Substitutions in a minibinder against a Triparma DM2 domain

The site on this DM2 domain-containing protein from Triparma posed a mixed chemical problem: its exposed hydrophobic side chains lay among lysines and arginines, so a binder had to cover greasy surface without stranding charges away from water. All structures and binding changes here were computed, and none was checked by experiment.

Target sequence: MLLKSLQVLRLSPQLSNLIGTQTSSRPQAVKKVWEYIKSHNLQSCPTGDKRYIISDPKMLSTFGESRIHMLQLGRLMKPHFKEPVE

Starting binder sequence: SDKERLELIKRIIKELKRIKKFVENAKVPQSKINDALLLLDSGIKGYESLNSKNPVLLKTANALVAEIRKILGI

The 74-residue binder met the target through helix 2, helix 3 and the loop between them. Each mutant was made from the template, meaning the best design up to that point.

The predicted effect of G43P on binding was strongly negative. In helix 2, the glycine had only grazed target L71, whereas proline packed against it, and binder L39 lost target G74. Proline lacks the backbone NH that a helix needs, so distortion probably outweighed the added contact.

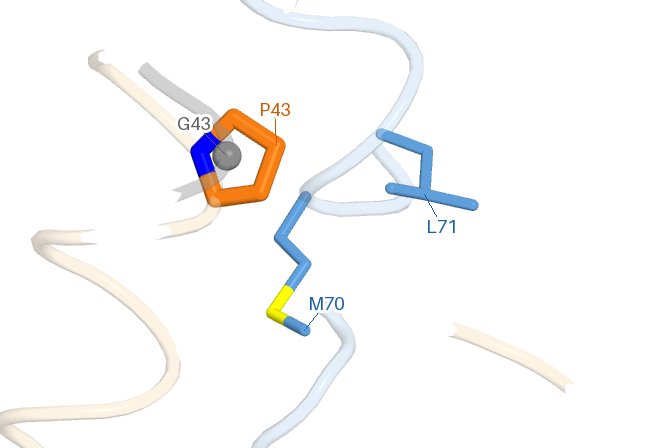
G43P beside target M70 and L71, with the old side chain gray, the new one orange and target residues blue. In every panel, a dashed line is a polar contact in that particular model; a bond that most other predictions lack is treated as absent in the text.

The Y47R mutant's modelled grip was far looser than the template's. The helix 2 tyrosine had rested on target M70, which arginine hardly reached. A charged group was presumably a poor replacement for an aromatic ring against methionine.

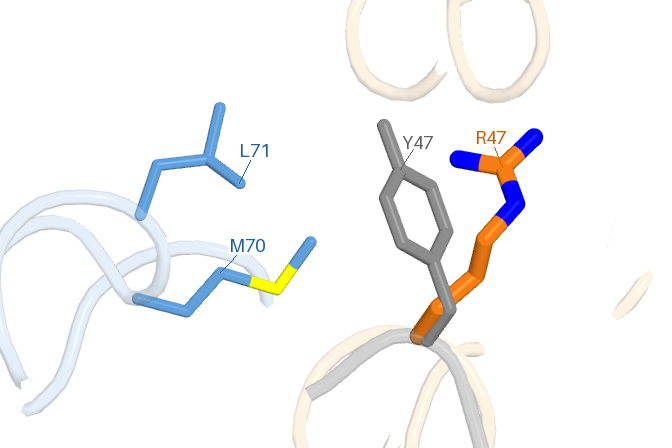
Y47R with target M70 and L71.

T60E enhanced predicted binding and entered the template. In helix 3, threonine had leaned on target L71; glutamate instead formed a salt bridge with target R51 and a hydrogen bond with target H69. These polar partners apparently more than repaid the loss of packing between binder L64 and target L71.

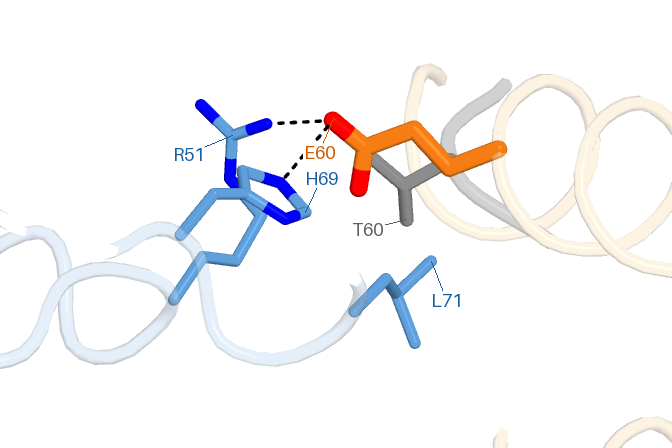
T60E with target R51, H69 and L71.

The combined effect of V56I and E60R on computed binding was strongly negative. Arginine lay against target H69 but lost the glutamate's salt bridge and hydrogen bond, while the loop isoleucine scarcely met target R51. The bridge from binder E67 to target R75 also disappeared. Charge repulsion seemed likely, though neither substitution was tested alone.

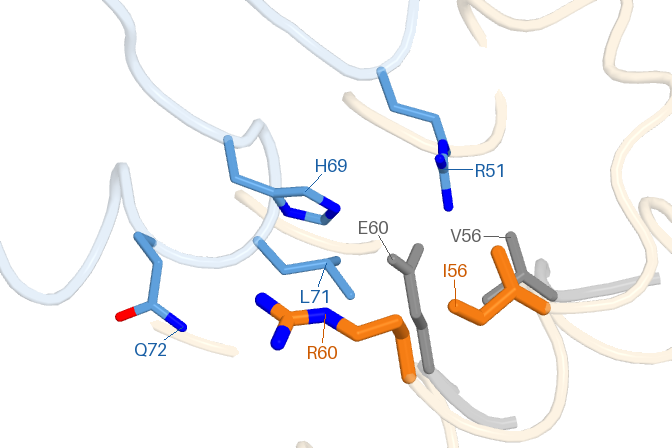
V56I and E60R with target R51, H69, L71 and Q72.

The E60K mutant was predicted to hold the target far more loosely. Lysine gave up the bonds to target R51 and H69 and merely brushed target L71. This single substitution supported the inference that positive charge was unwelcome there.

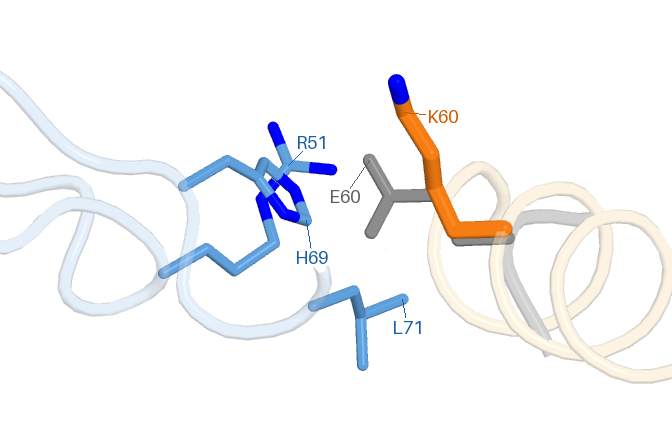
E60K with target R51, H69 and L71.

Changing the binder by K45P and L64F enhanced predicted binding, and both were carried forward. Proline in helix 2 lay against target W34, as lysine had. Phenylalanine in helix 3 packed against target L71, which leucine had been barely reaching, and binder S42 gained contact with target L73. The larger ring plausibly filled a gap, but the credit could not be divided.

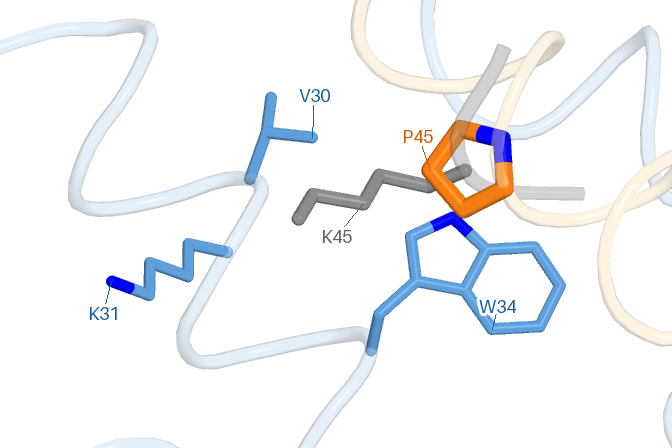
K45P with target V30, K31 and W34.

L50E had a negative effect on computed binding. The loop leucine had nestled against target K50, R51 and M70, while glutamate kept only a glancing contact with that lysine. Despite the nearby positive charges, nonpolar packing seemed to matter more here.

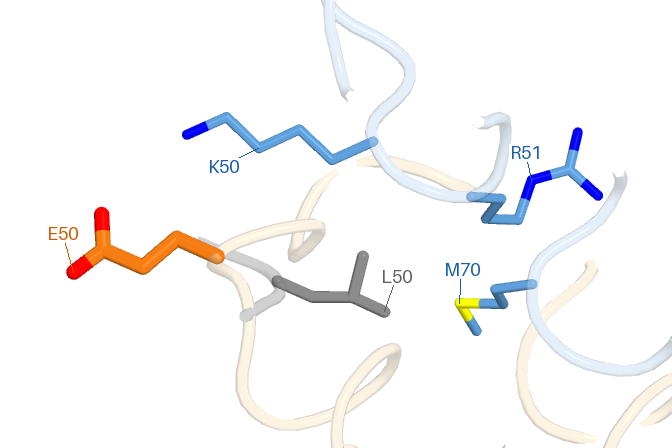
L50E with target K50, R51 and M70.

The L6E mutant's predicted grip was neither tighter nor looser, and the template stayed unchanged. Neither side chain at this helix 1 position made steady contact with the target.

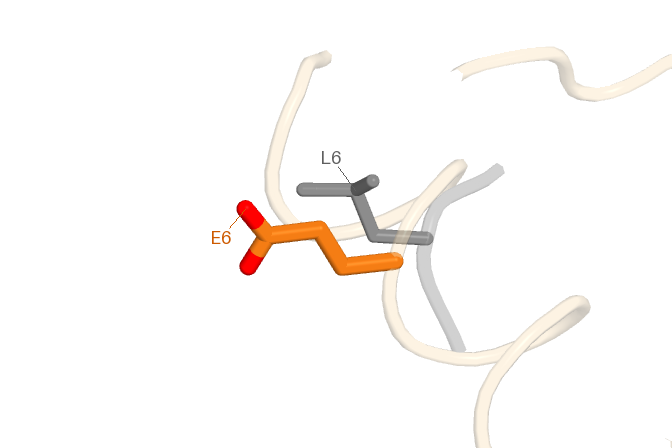
L6E, with no target residue close enough to be drawn.

S42L together with P45N severely impaired modelled binding. In helix 2, serine had made hydrogen bonds involving backbone atoms with target W34 and G74. Leucine lost those, although it kept target V30 and L73 and added M77. Asparagine preserved the proline's contact with target W34. The missing hydrogen bonds offered an explanation that the double mutant could not establish.

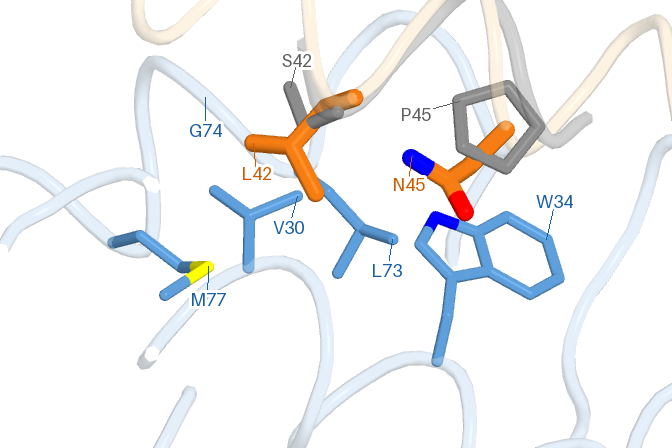
S42L and P45N with target V30, W34, L73, G74 and M77.

The predicted effect of N54D was neutral, and it was not kept. The loop asparagine had touched target R51, whereas aspartate found no steady partner, suggesting that this contact contributed little.

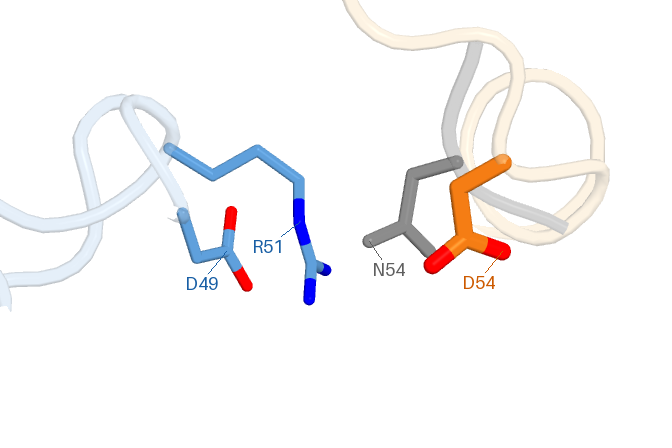
N54D with target D49 and R51.

With L38H and E60F, the expected grip was far looser. Binder L38, in helix 2, had sat among target G74, M77, K78 and F81, while binder E60 had bonded to target R51 and H69. The mutant could not be placed reliably, so its contacts were unknown. Making a hydrophobic anchor polar and removing a paired charge could each have hurt.

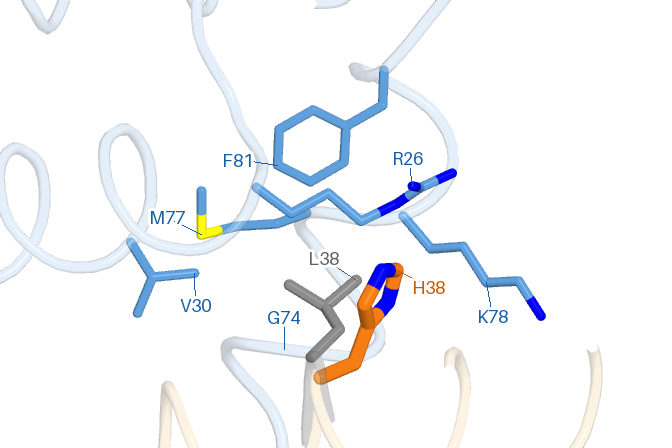
L38H with target R26, V30, G74, M77, K78 and F81.

L57S brought an enhancement in predicted binding and joined the template. The loop leucine had packed against target R51, which serine only skimmed. Binder N54 and P55 gained contacts with target K50 and D49, respectively, and binder E60 shifted its packing from target R51 to H69 while keeping its salt bridge. The smaller residue may have let the loop settle differently; its own contacts did not explain the gain.

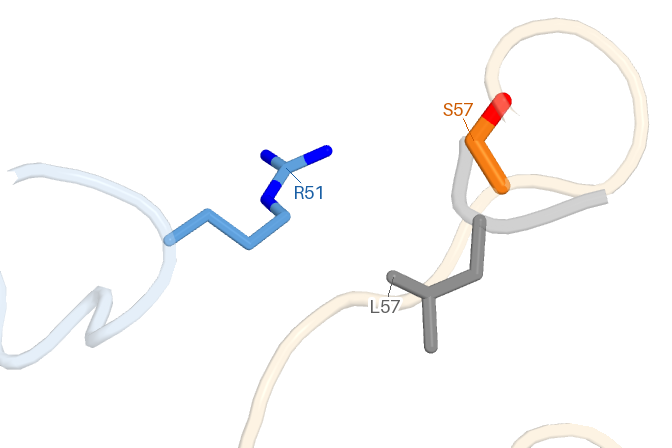
L57S with target R51.

The effect of L37M on computed binding was neutral, so leucine stayed. Although the position lay in helix 2, neither residue engaged the target consistently.

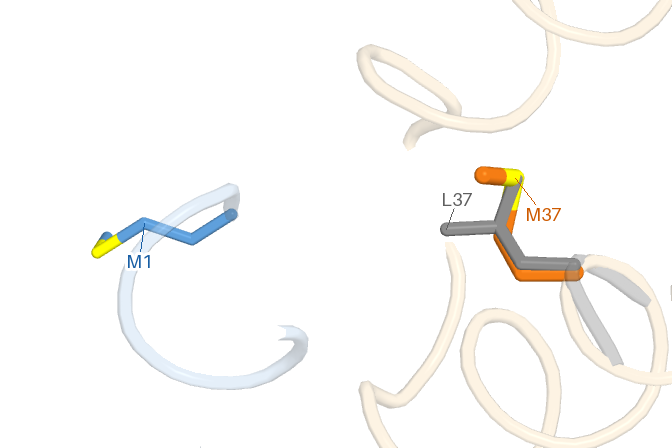
L37M with target M1.

The N51D mutant's modelled hold was about the same as the template's, and it was not adopted. Aspartate turned a marginal loop contact with target K50 into a salt bridge. Competition from water may have cancelled the benefit, as often happens with exposed ion pairs.

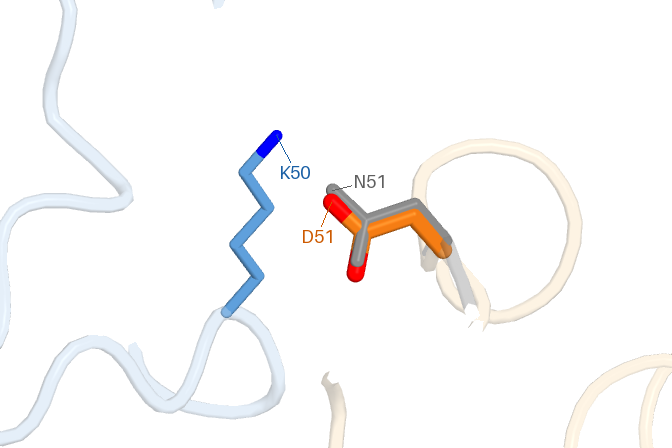
N51D with target K50.

Introducing L38Y and F64M greatly impaired predicted binding. Tyrosine reached target R26 and V30 and hydrogen-bonded to the backbone of target G74, but left target K78. Binder D35 likewise switched its salt bridge from target K78 to R26. Methionine, meanwhile, barely reached target L71, where the ring had packed. Either the helix 2 rearrangement or the thinner helix 3 packing could have been responsible.

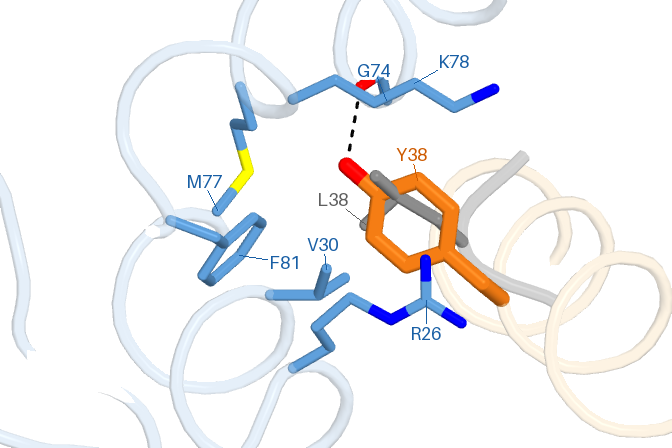
L38Y with target R26, V30, G74, M77, K78 and F81.

The effect of L38F on predicted binding was negative. The ring kept target G74 and F81 and added R26 and M77, but lost target K78, and binder S42 came away from target L73. The extra bulk seemed to disturb how helix 2 was seated.

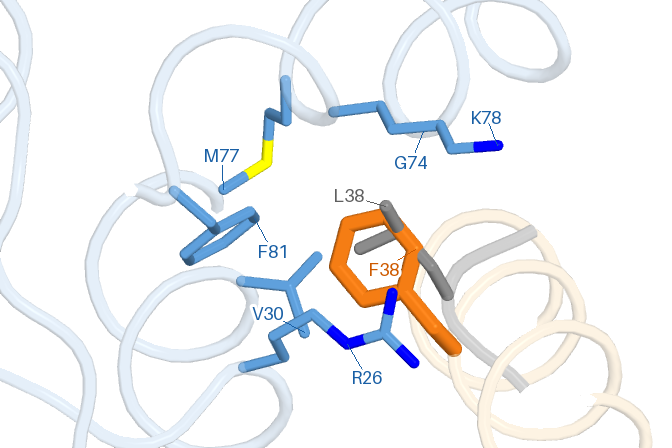
L38F with target R26, V30, G74, M77, K78 and F81.

The mutant carrying Y47D and E60Q had a far looser computed grip. It lacked both the ring that had covered target M70 and L71 and the charge that had paired with target R51. No dependable bound arrangement emerged, so neither new contacts nor individual blame could be assigned.

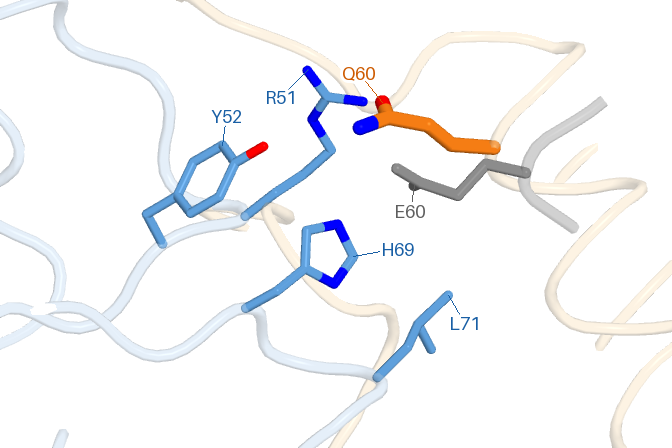
E60Q laid onto the template's pose, with target R51, Y52, H69 and L71.

E60D produced no net change in predicted binding, and glutamate was retained. The shorter aspartate lost the salt bridge and hydrogen bond, only grazing target R51, H69 and L71, while binder P55 gained contact with target R51. Negative charge near that arginine may therefore have mattered more than exact bonding geometry.

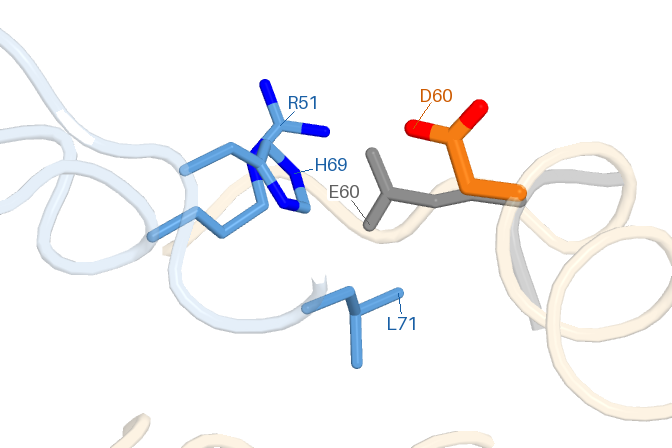
E60D with target R51, H69 and L71.

The best design overall carried K45P, L57S, T60E and L64F. It was predicted to bind far better than the starting binder, with a confidently modelled interface.

Final binder sequence: SDKERLELIKRIIKELKRIKKFVENAKVPQSKINDALLLLDSGIPGYESLNSKNPVSLKEANAFVAEIRKILGI

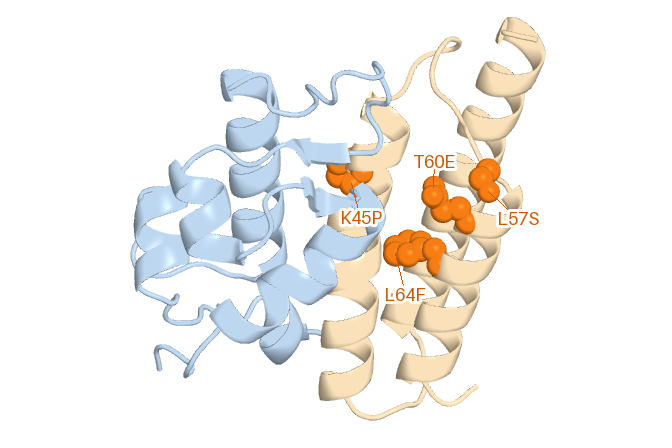
The final complex, with the target pale blue, the binder pale orange and side chains that differ from the start as orange spheres.

Taken together, the predictions favored fitted hydrophobic packing supported by well-placed polar groups. On the binder, that meant leucine at 38 against target G74, K78 and F81, tyrosine at 47 over target M70 and L71, and leucine at 50 beside target K50, R51 and M70. Position 60 called for an acid near target R51, with glutamate and aspartate serving about equally, and serine suited loop position 57 better than leucine. A small hydrogen-bonding residue at 42 and phenylalanine at 64 also looked favorable, though that evidence, like the case for proline at 45, came only from double mutants.

The predictions argued against positive charge at binder position 60, charged replacements at 47, an acid at 50, aromatic bulk at 38 and proline at 43. Extra acids at 6, 51 and 54 brought no expected gain, so negative charge appeared to help only where it was suitably placed.